# Fitting a nanobody to a Bacillaceae nuclease-related domain

The target, a nuclease-related domain-containing protein from Bacillaceae, presents aromatic and aliphatic side chains interspersed with lysines and asparagines. A binder must cover the nonpolar surface without stranding the polar groups around it.

Target sequence: MIVKERKVPLSILKLRALAHRLPQSHPKIPSIMNELKKREAGFKGESAIDFPLSFLEPKNYFIFHDLRLQDQSRFFQMDTLLVSKKFALIIEVKNIAGSIYFDPHFNQLIRKKEGKETAFPDPIIQVSRQESQLKNWFLKNGFSALPILSLVVISNPQTIIHTSPENRKLHYKVIHRDMLPSNINRIEQSIKNPNIL

Starting nanobody: EVQLAESGGGLVEPGGSLRLSCAASGRITRGTLFGWGRQAPGKQRELVATILSEDFQFYVDSVKGRFTISRDNAKNTVYLQMNSLKPEDTAVYYCNAIEFEPDAPPSQSWGQGTQVTVSS

Modelled complex:
């Protein structure tokens, strides 16, 4: 069951409004359209898991999109949180093209595209922090017995995922979008039943 | 907003049972999380049970097997059946509701509380 639905971000709505109100000759139109294109691609990437998630049995799973919680005085936001009787699963979606490399030594995500290297923050570090913050929220709200896991989902099917030979377990953490249903099933089968609730 | 009104507290001997009720009114959805918290004297409030649906309940370890949370959607009422009560269960018990908003963090509502006293 979807408890909290995904919404179009306010930043996209504002950029759309600016693009419609300004003359096409306005000097800021090129930058507005470029920023809008980037943000809409990111939102479309995050929404790309909605179809794989639609195969889950609705009575067994509660789904929260764009869930923002407070850990003490700090807010944190999860792209998607999946809750069952056996576990909670944080799903971080990355819409990133090209060839990407997860560097376990420096905890970086390195993209190679058209001969250029760009470094991004490692989403594994992001979801690890979110797991800790969600655990604190669970303790305060009566969910303390529920194990918390996370996945990083690459939404572009043409993206090539690499890592070092010693980091072979990465495929249990970082997956392509279409592998999401099978990985949720793997997680469910790996957790001892029943967690008496 | 959700308004919550608890009832059913009282004095009971160790090993006894009580059933707490929480009448919920206002803006309630299928996604509203209901729960029960308790606060013993000199201690912080702790949530002990949470319910999303009739099939989805969570308990802290100290009450598992003794307490049962349930929900009657037709009456908008949440229950806590407390069995095998111990002196350490003595507390003010509060009904809790968590609502999920589209553009804001979840909001929490608490009732006024009902006293449960387990005394030998």
């Amino acid at each position: 069951m979807i408890v909290k639905e995904r919404k179009v971000p306010l930043s996209i709505l504002k950029l759309r409004a600016l693009a419609h109100r300004l003359p096409q000759s306005h000097p800021k139109i090129p930058s507005i359209m470029n920023e809008l294109k980037k943000r809409e691609a990111g939102f479309k990437g995050e929404s790309a898991i909605d179809f794989p998630l639609s195969f889950l049995e609705p009575k067994n799973y509660f789904i929260f999109h764009d869930l923002r919680l407070q850990d003490q005085s700090r807010f944190f936001q999860m792209d998607t949180l999946l809750v069952s009787k056996k576990f909670a699963l944080i799903i971080e979606v990355k819409n990133i093209a090209g060839s990407i490399y997860f560097d376990p030594h420096f905890n970086q995500l390195i993209r190679k595209k058209e001969g250029k290297e760009t470094a991004f923050p490692d989403p594994i570090i992001q979801v690890s922090r979110q797991e800790s913050q969600l655990k604190n929220w669970f303790l305060k709200n009566g969910f303390s017995a529920l194990p918390i896991l996370s996945l990083v989902v690459i939404s572009n099917p043409q993206t090539i995922i690499h890592t070092s030979p010693e980091n072979r377990k990465l495929h249990y953490k970082v997956i392509h979008r279409d592998m999401l249903p099978s990985n949720i099933n793997r997680i469910e089968q790996s957790i001892k039943n029943p967690n008496i609730l | 907003e959700v308004q919550l009104a608890e009832s059913g507290g009282g004095l009971v001997e160790p090993g006894g049972s009580l059933r707490l009720s929480c009448a919920a009114s206002g803006r309630i959805t299928r996604g509203t999380l209901f729960g029960w918290g308790r606060q013993a004297p000199g201690k912080q409030r702790e949530l002990v049970a949470t319910i999303l649906s009739e099939d989805f309940q969570f308990y802290v370890d100290s009450v598992k097997g003794r307490f049962t949370i349930s929900r009657d959607n037709a009456k908008n009422t949440v229950y806590l059946q407390m069995n095998s009560l111990k002196p350490e269960d003595t507390a003010v018990y509060y009904c809790n509701a968590i609502e999920f908003e589209p553009d804001a963090p979840p909001s929490q509502s608490w009732g006024q509380g009902t006293q449960v006293t387990v005394s030998s």

Residues are numbered sequentially along each chain, without an antibody numbering scheme. All structures and outcomes are computed, and none has been confirmed by experiment. Each step makes one mutation in the template, the best design so far, and is compared with it.

## F56Y

The binder's F56, in CDR2, packs against target N60, F62, S84 and K85. With tyrosine in its place, the modelled complex seems more loosely bound. Y56 hydrogen-bonds to the target backbone at K59 and N60 but leaves S84, while binder P102 loses its backbone bond to target K4. Satisfying the hydroxyl may pull the binder into a poorer fit.

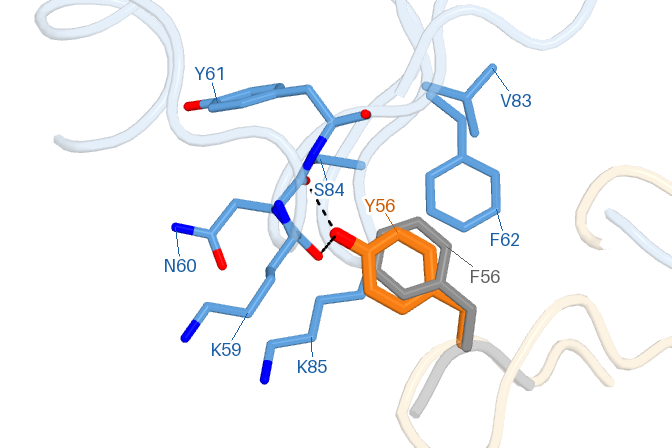
F56Y beside target K59, N60, F62, S84 and K85, with the old side chain gray, the new one orange and the target blue. These views use one predicted model apiece and draw its polar contacts as dashes; some don't hold up in repeat predictions, and the text doesn't count them.

## F56W

Tryptophan next replaces the same phenylalanine on target N60, F62, S84 and K85. The predicted effect is inconsequential. The larger ring keeps these partners and adds target Y61 and V83, so broader contact alone appears to earn nothing here.

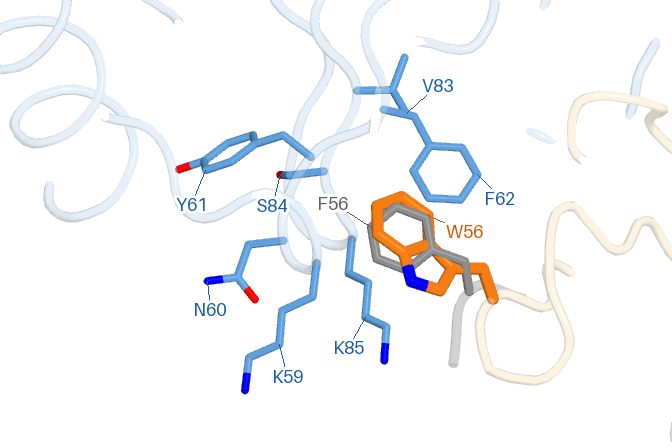
F56W among target N60, Y61, F62, V83, S84 and K85.

## Q57E

Binder Q57, also in CDR2, has no steady contact with the target. After mutation to glutamate, the predicted affinity is about the same. E57 finds no lasting partner either, which probably leaves its charge in solvent.

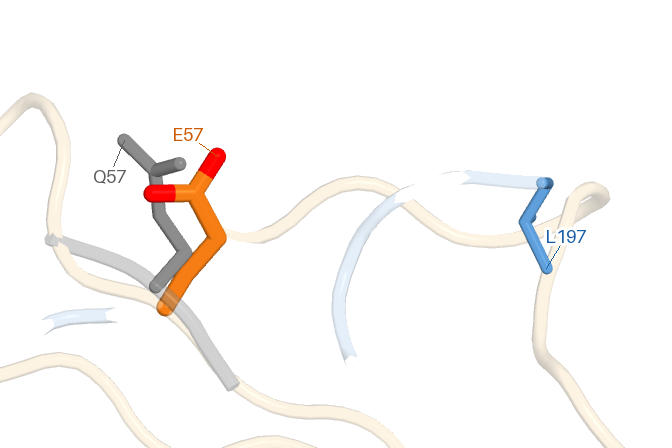
Q57E near target L197.

## L33H

In CDR1, binder L33 rests against F143 in a target loop. With histidine there, the modelled complex seems far more loosely bound. No reliable arrangement of the two chains emerges, so new contacts cannot be described. A rigid, polar imidazole may be ill suited to a nonpolar space beside the phenyl ring.

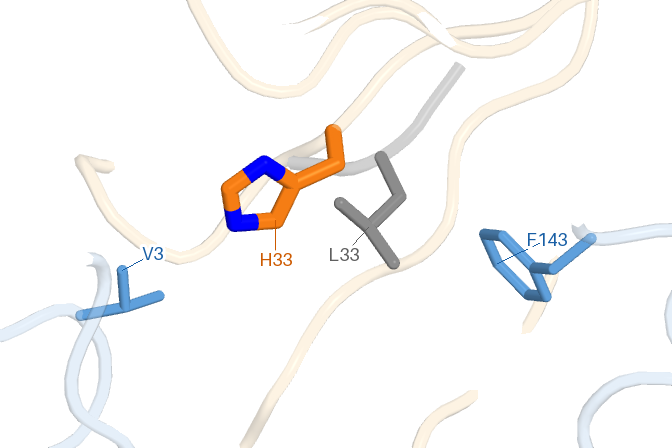
L33H with target V3 and F143.

## F56I

Isoleucine removes the binder ring that lies against target N60, F62, S84 and K85. The mutation is predicted to be beneficial, and this design becomes the template. I56 packs only on target F62 and S84, and binder D55 loses its backbone bond to target K85. These losses do not explain the gain, although a compact, β-branched residue may let CDR2 settle more comfortably.

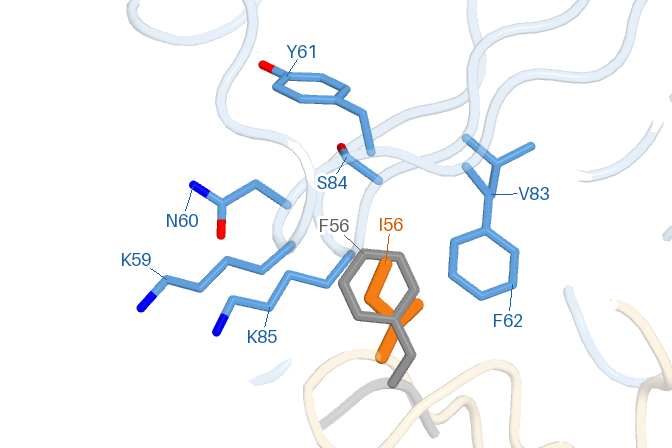
F56I beside target N60, F62, S84 and K85.

## P105E

Binder P105, in CDR3, packs against F75 on a target strand. After mutation to glutamate, the computed affinity is essentially unchanged, and the template stays. E105 still touches F75, so proline seems unnecessary for this contact. Hydrogen bonds appear from binder Q57 to target N195 and from binder K64 to target P194, without evident benefit.

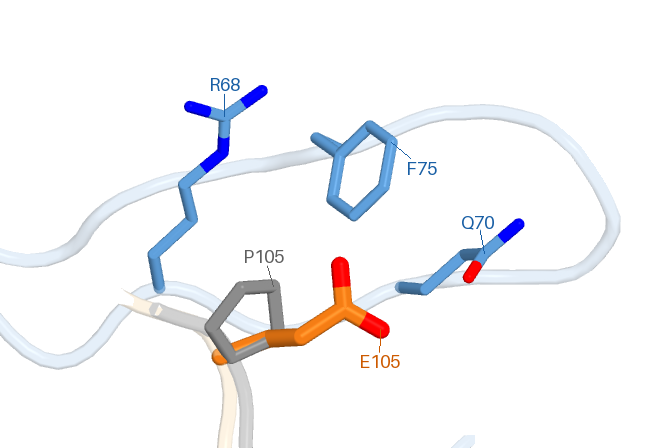
P105E with target R68, Q70 and F75.

## P106Q

The neighboring binder residue, P106, lies against target L69. With glutamine, the modelled complex seems about as tightly bound. Q106 keeps L69, reaches target W137 and hydrogen-bonds to the backbone of target Q70. Among other shifts, binder F100 trades target V3 for K4 and L69, and binder D103 loses its salt bridge to target K7. Gains and losses may cancel.

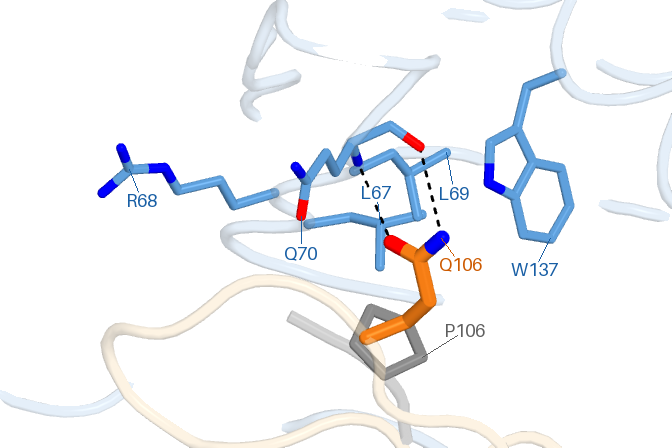
P106Q with target L69, Q70 and W137.

## A104G

Binder A104 sits in CDR3 without a steady target partner. Glycine is predicted to be beneficial and joins F56I in the template. G104 only grazes target K4, hardly enough to explain the result. Glycine permits backbone angles that are unfavorable for alanine, so it may relieve strain in this proline-rich loop.

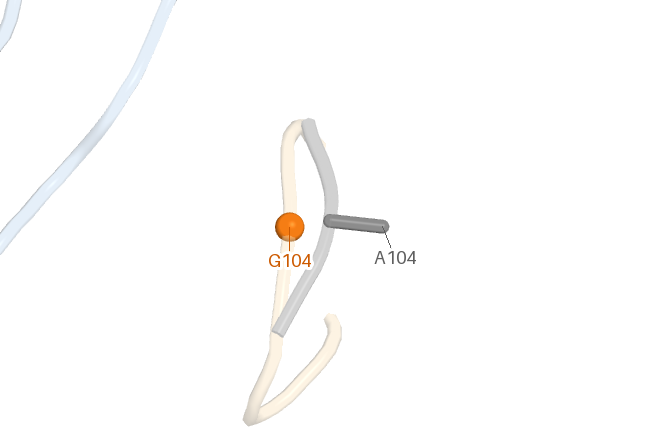
A104G, with no target residue close enough to be drawn.

## F100K

In CDR3, binder F100 lies against a hydrophobic cluster of target V3, F64 and L67. After mutation to lysine, the predicted affinity is much lower. The variant has no convincing bound arrangement. Lysine probably both removes the broad nonpolar face and brings a charge to a surface that cannot compensate for it.

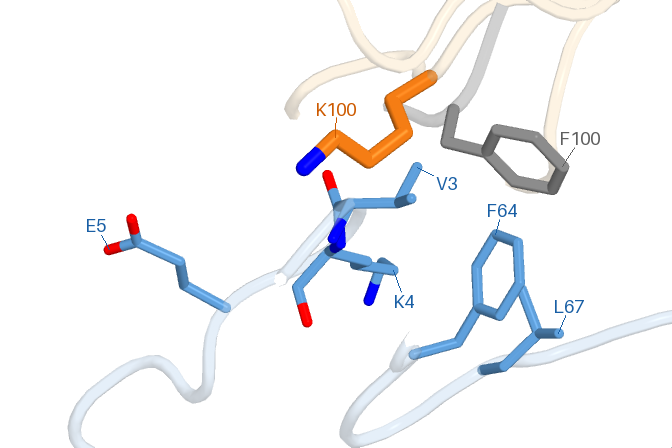
F100K laid onto the earlier design's pose, with target V3, K4, F64 and L67.

## F58L

Binder F58, in CDR2, contacts target V83, K85, F143 and L146. With leucine, the modelled complex seems far more loosely bound. L58 keeps only F143 and L146. Despite new contacts elsewhere, binder T50, L52 and I98 lose their interactions with the target's N141 backbone, F143 and W137, respectively. The phenyl ring may position much of the surrounding interface.

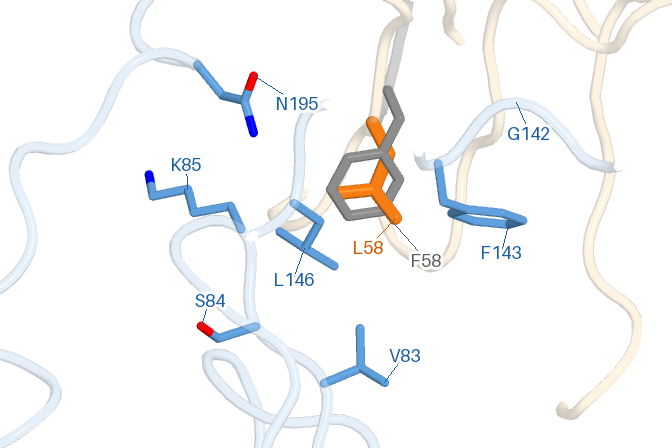
F58L with target V83, K85, F143 and L146.

## D103A

Binder D103, in CDR3, packs against target K7 and forms a salt bridge with it. Truncation to alanine is predicted to be inconsequential. A103 makes no steady contact, suggesting that the ion pair contributes little, as is common where water competes for both charges.

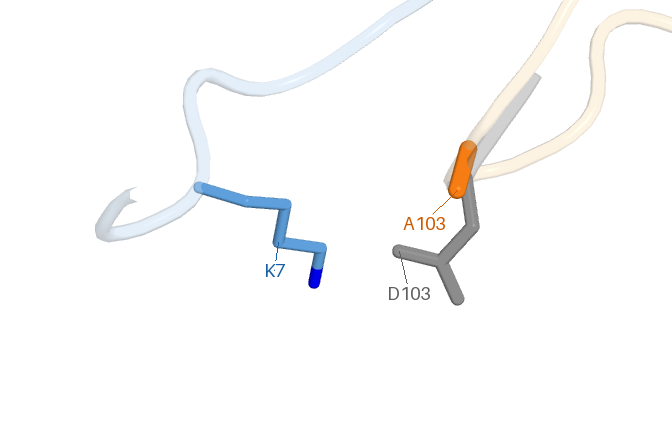
D103A beside target K7.

## F58W

Tryptophan enlarges the binder ring that meets target V83, K85, F143 and L146. After this mutation, the computed affinity is lower. W58 keeps all but K85, and binder L33 gains packing on F143. However, binder T50 loses its bond to target N141, and binder L52 leaves target V83 and F143. Given the leucine result, the site seems to favor phenylalanine's size as well as its aromaticity.

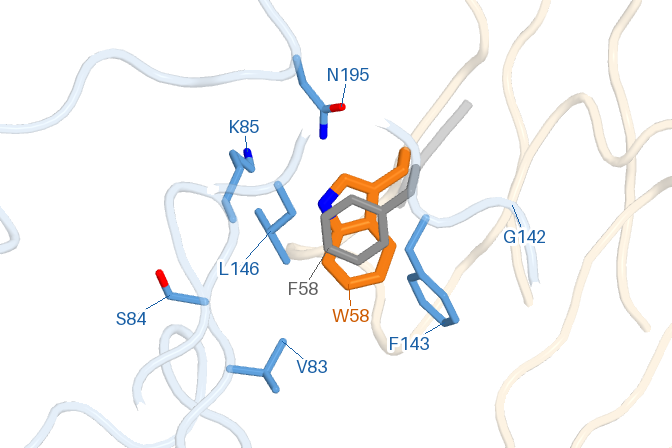
F58W with target V83, K85, F143 and L146.

## F100M

Methionine replaces binder F100 against target V3, F64 and L67. The modelled complex then seems more loosely bound. M100 retains only F64. Binder E101 and P102 gain contacts with target K4 and K7, but R30, T50 and I98 lose theirs with target M1, N141 and W137. An uncharged chain is less damaging than lysine, yet apparently cannot span the cluster as the ring does.

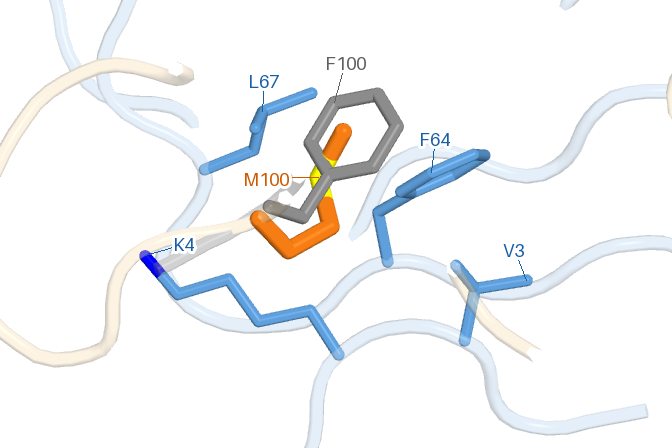
F100M with target V3, F64 and L67.

## D55Y

In the template, binder D55 in CDR2 only brushes target K59 and K85. Tyrosine is predicted to make little difference. Y55 packs on K59 while binder I56 loses target F62, which may amount to an even exchange.

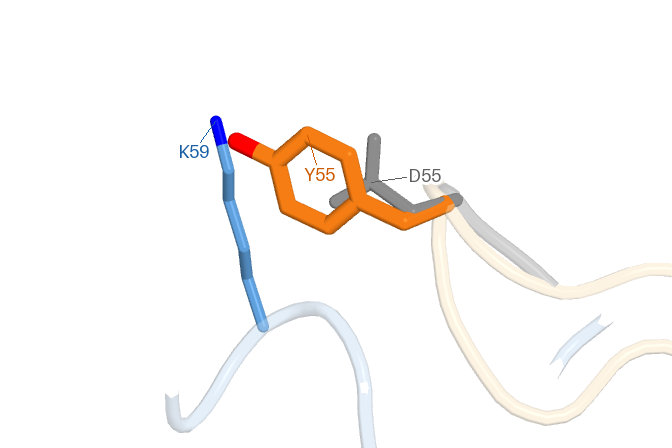
D55Y beside target K59.

## L33I

By this stage, binder L33 makes only glancing contact with target F62 and F143. After mutation to isoleucine, the predicted affinity is higher, and the template takes up the change. I33 packs against F143, although binder I56 loses target F62. Unlike histidine, isoleucine keeps the position nonpolar, and its earlier branch may fit the ring better than leucine's.

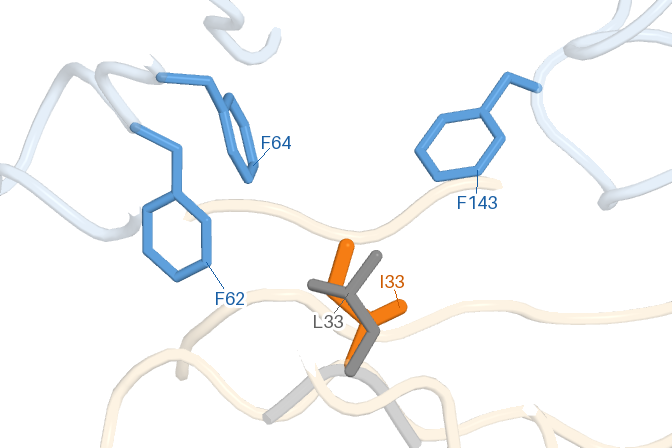
L33I with target F62, F64 and F143.

## Q57R

Binder Q57 still has no stable target partner. With arginine, the modelled complex seems about as tightly bound. R57 also makes no steady contact, and binder I56 slips off target K85. Indifference to either charge suggests that this side chain lies outside the interface.

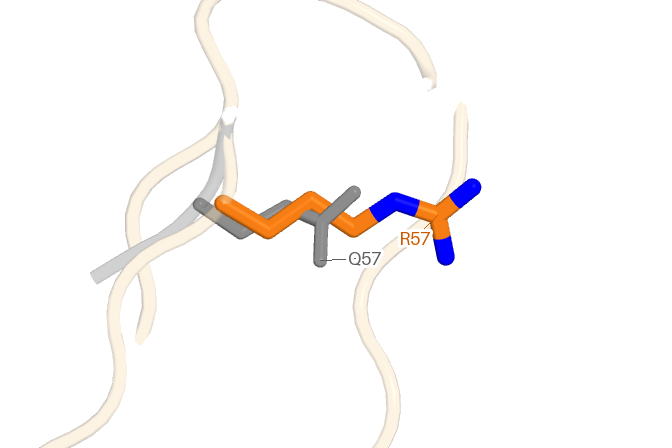
Q57R, with no target residue close enough to be drawn.

## D103Q

Glutamine replaces binder D103, the salt-bridge partner of target K7. The computed effect is inconsequential. Q103 merely skims target K7 and V8, which agrees with the alanine result: the charge appears dispensable.

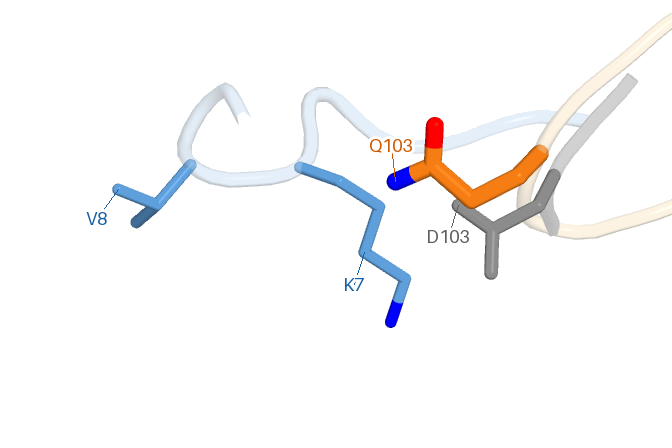
D103Q near target K7 and V8.

## I56L

Binder I56 now packs against target Y61, S84 and K85. After mutation to leucine, the predicted affinity is lower, so isoleucine stays. L56 touches F62 instead of Y61 and keeps S84 and K85. Since these residues are isomers, shape is the likely cause, consistent with isoleucine also outperforming the aromatic residues here.

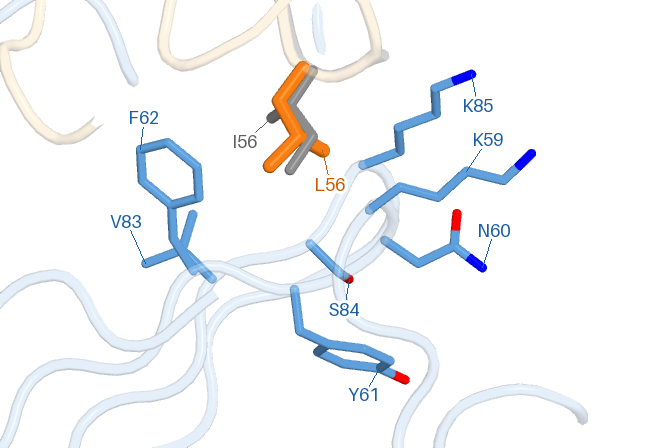
I56L with target Y61, F62, S84 and K85.

## The design carrying L33I, F56I and A104G

The best design combines these three mutations. It is predicted to bind far better than the starting nanobody, and its interface is modelled with confidence.

Final sequence: EVQLAESGGGLVEPGGSLRLSCAASGRITRGTIFGWGRQAPGKQRELVATILSEDIQFYVDSVKGRFTISRDNAKNTVYLQMNSLKPEDTAVYYCNAIEFEPDGPPSQSWGQGTQVTVSS

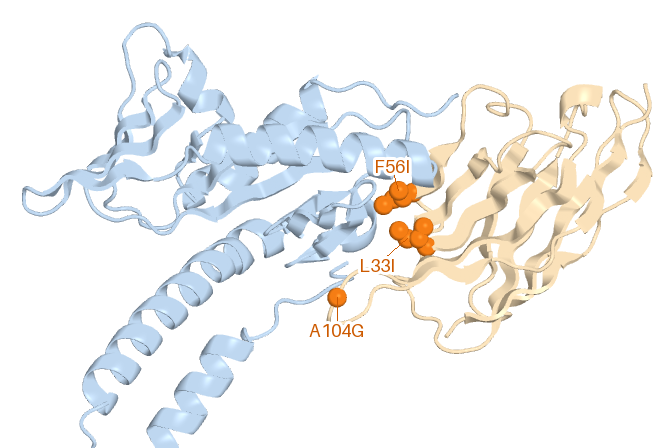
The final complex, with the target pale blue, the binder pale orange and the side chains that differ from the start as orange spheres.

## What this target wants from a binder

The predictions favor phenylalanine at two anchoring positions: binder F58 against target K85, F143 and L146, and binder F100 against target V3, F64 and L67. They favor isoleucine at binder position 33, beside target F143, and at 56, beside target Y61, S84 and K85. Glycine is preferred at 104, probably for the loop's conformation.

In the final model, binder L47, T50, L52 and I98 add contacts around target W137 and N141 to F143, although these binder positions are untested. Binder positions 55, 57, 103, 105 and 106 tolerate the substitutions tried, and extra hydrogen bonds or charges there bring no predicted gain.

The predictions most strongly disfavor histidine at 33, leucine at 58 and lysine at 100. They also count against tryptophan at 58, methionine at 100, and tyrosine or leucine at 56. Overall, they favor well-fitted nonpolar side chains over added bulk or polar contacts.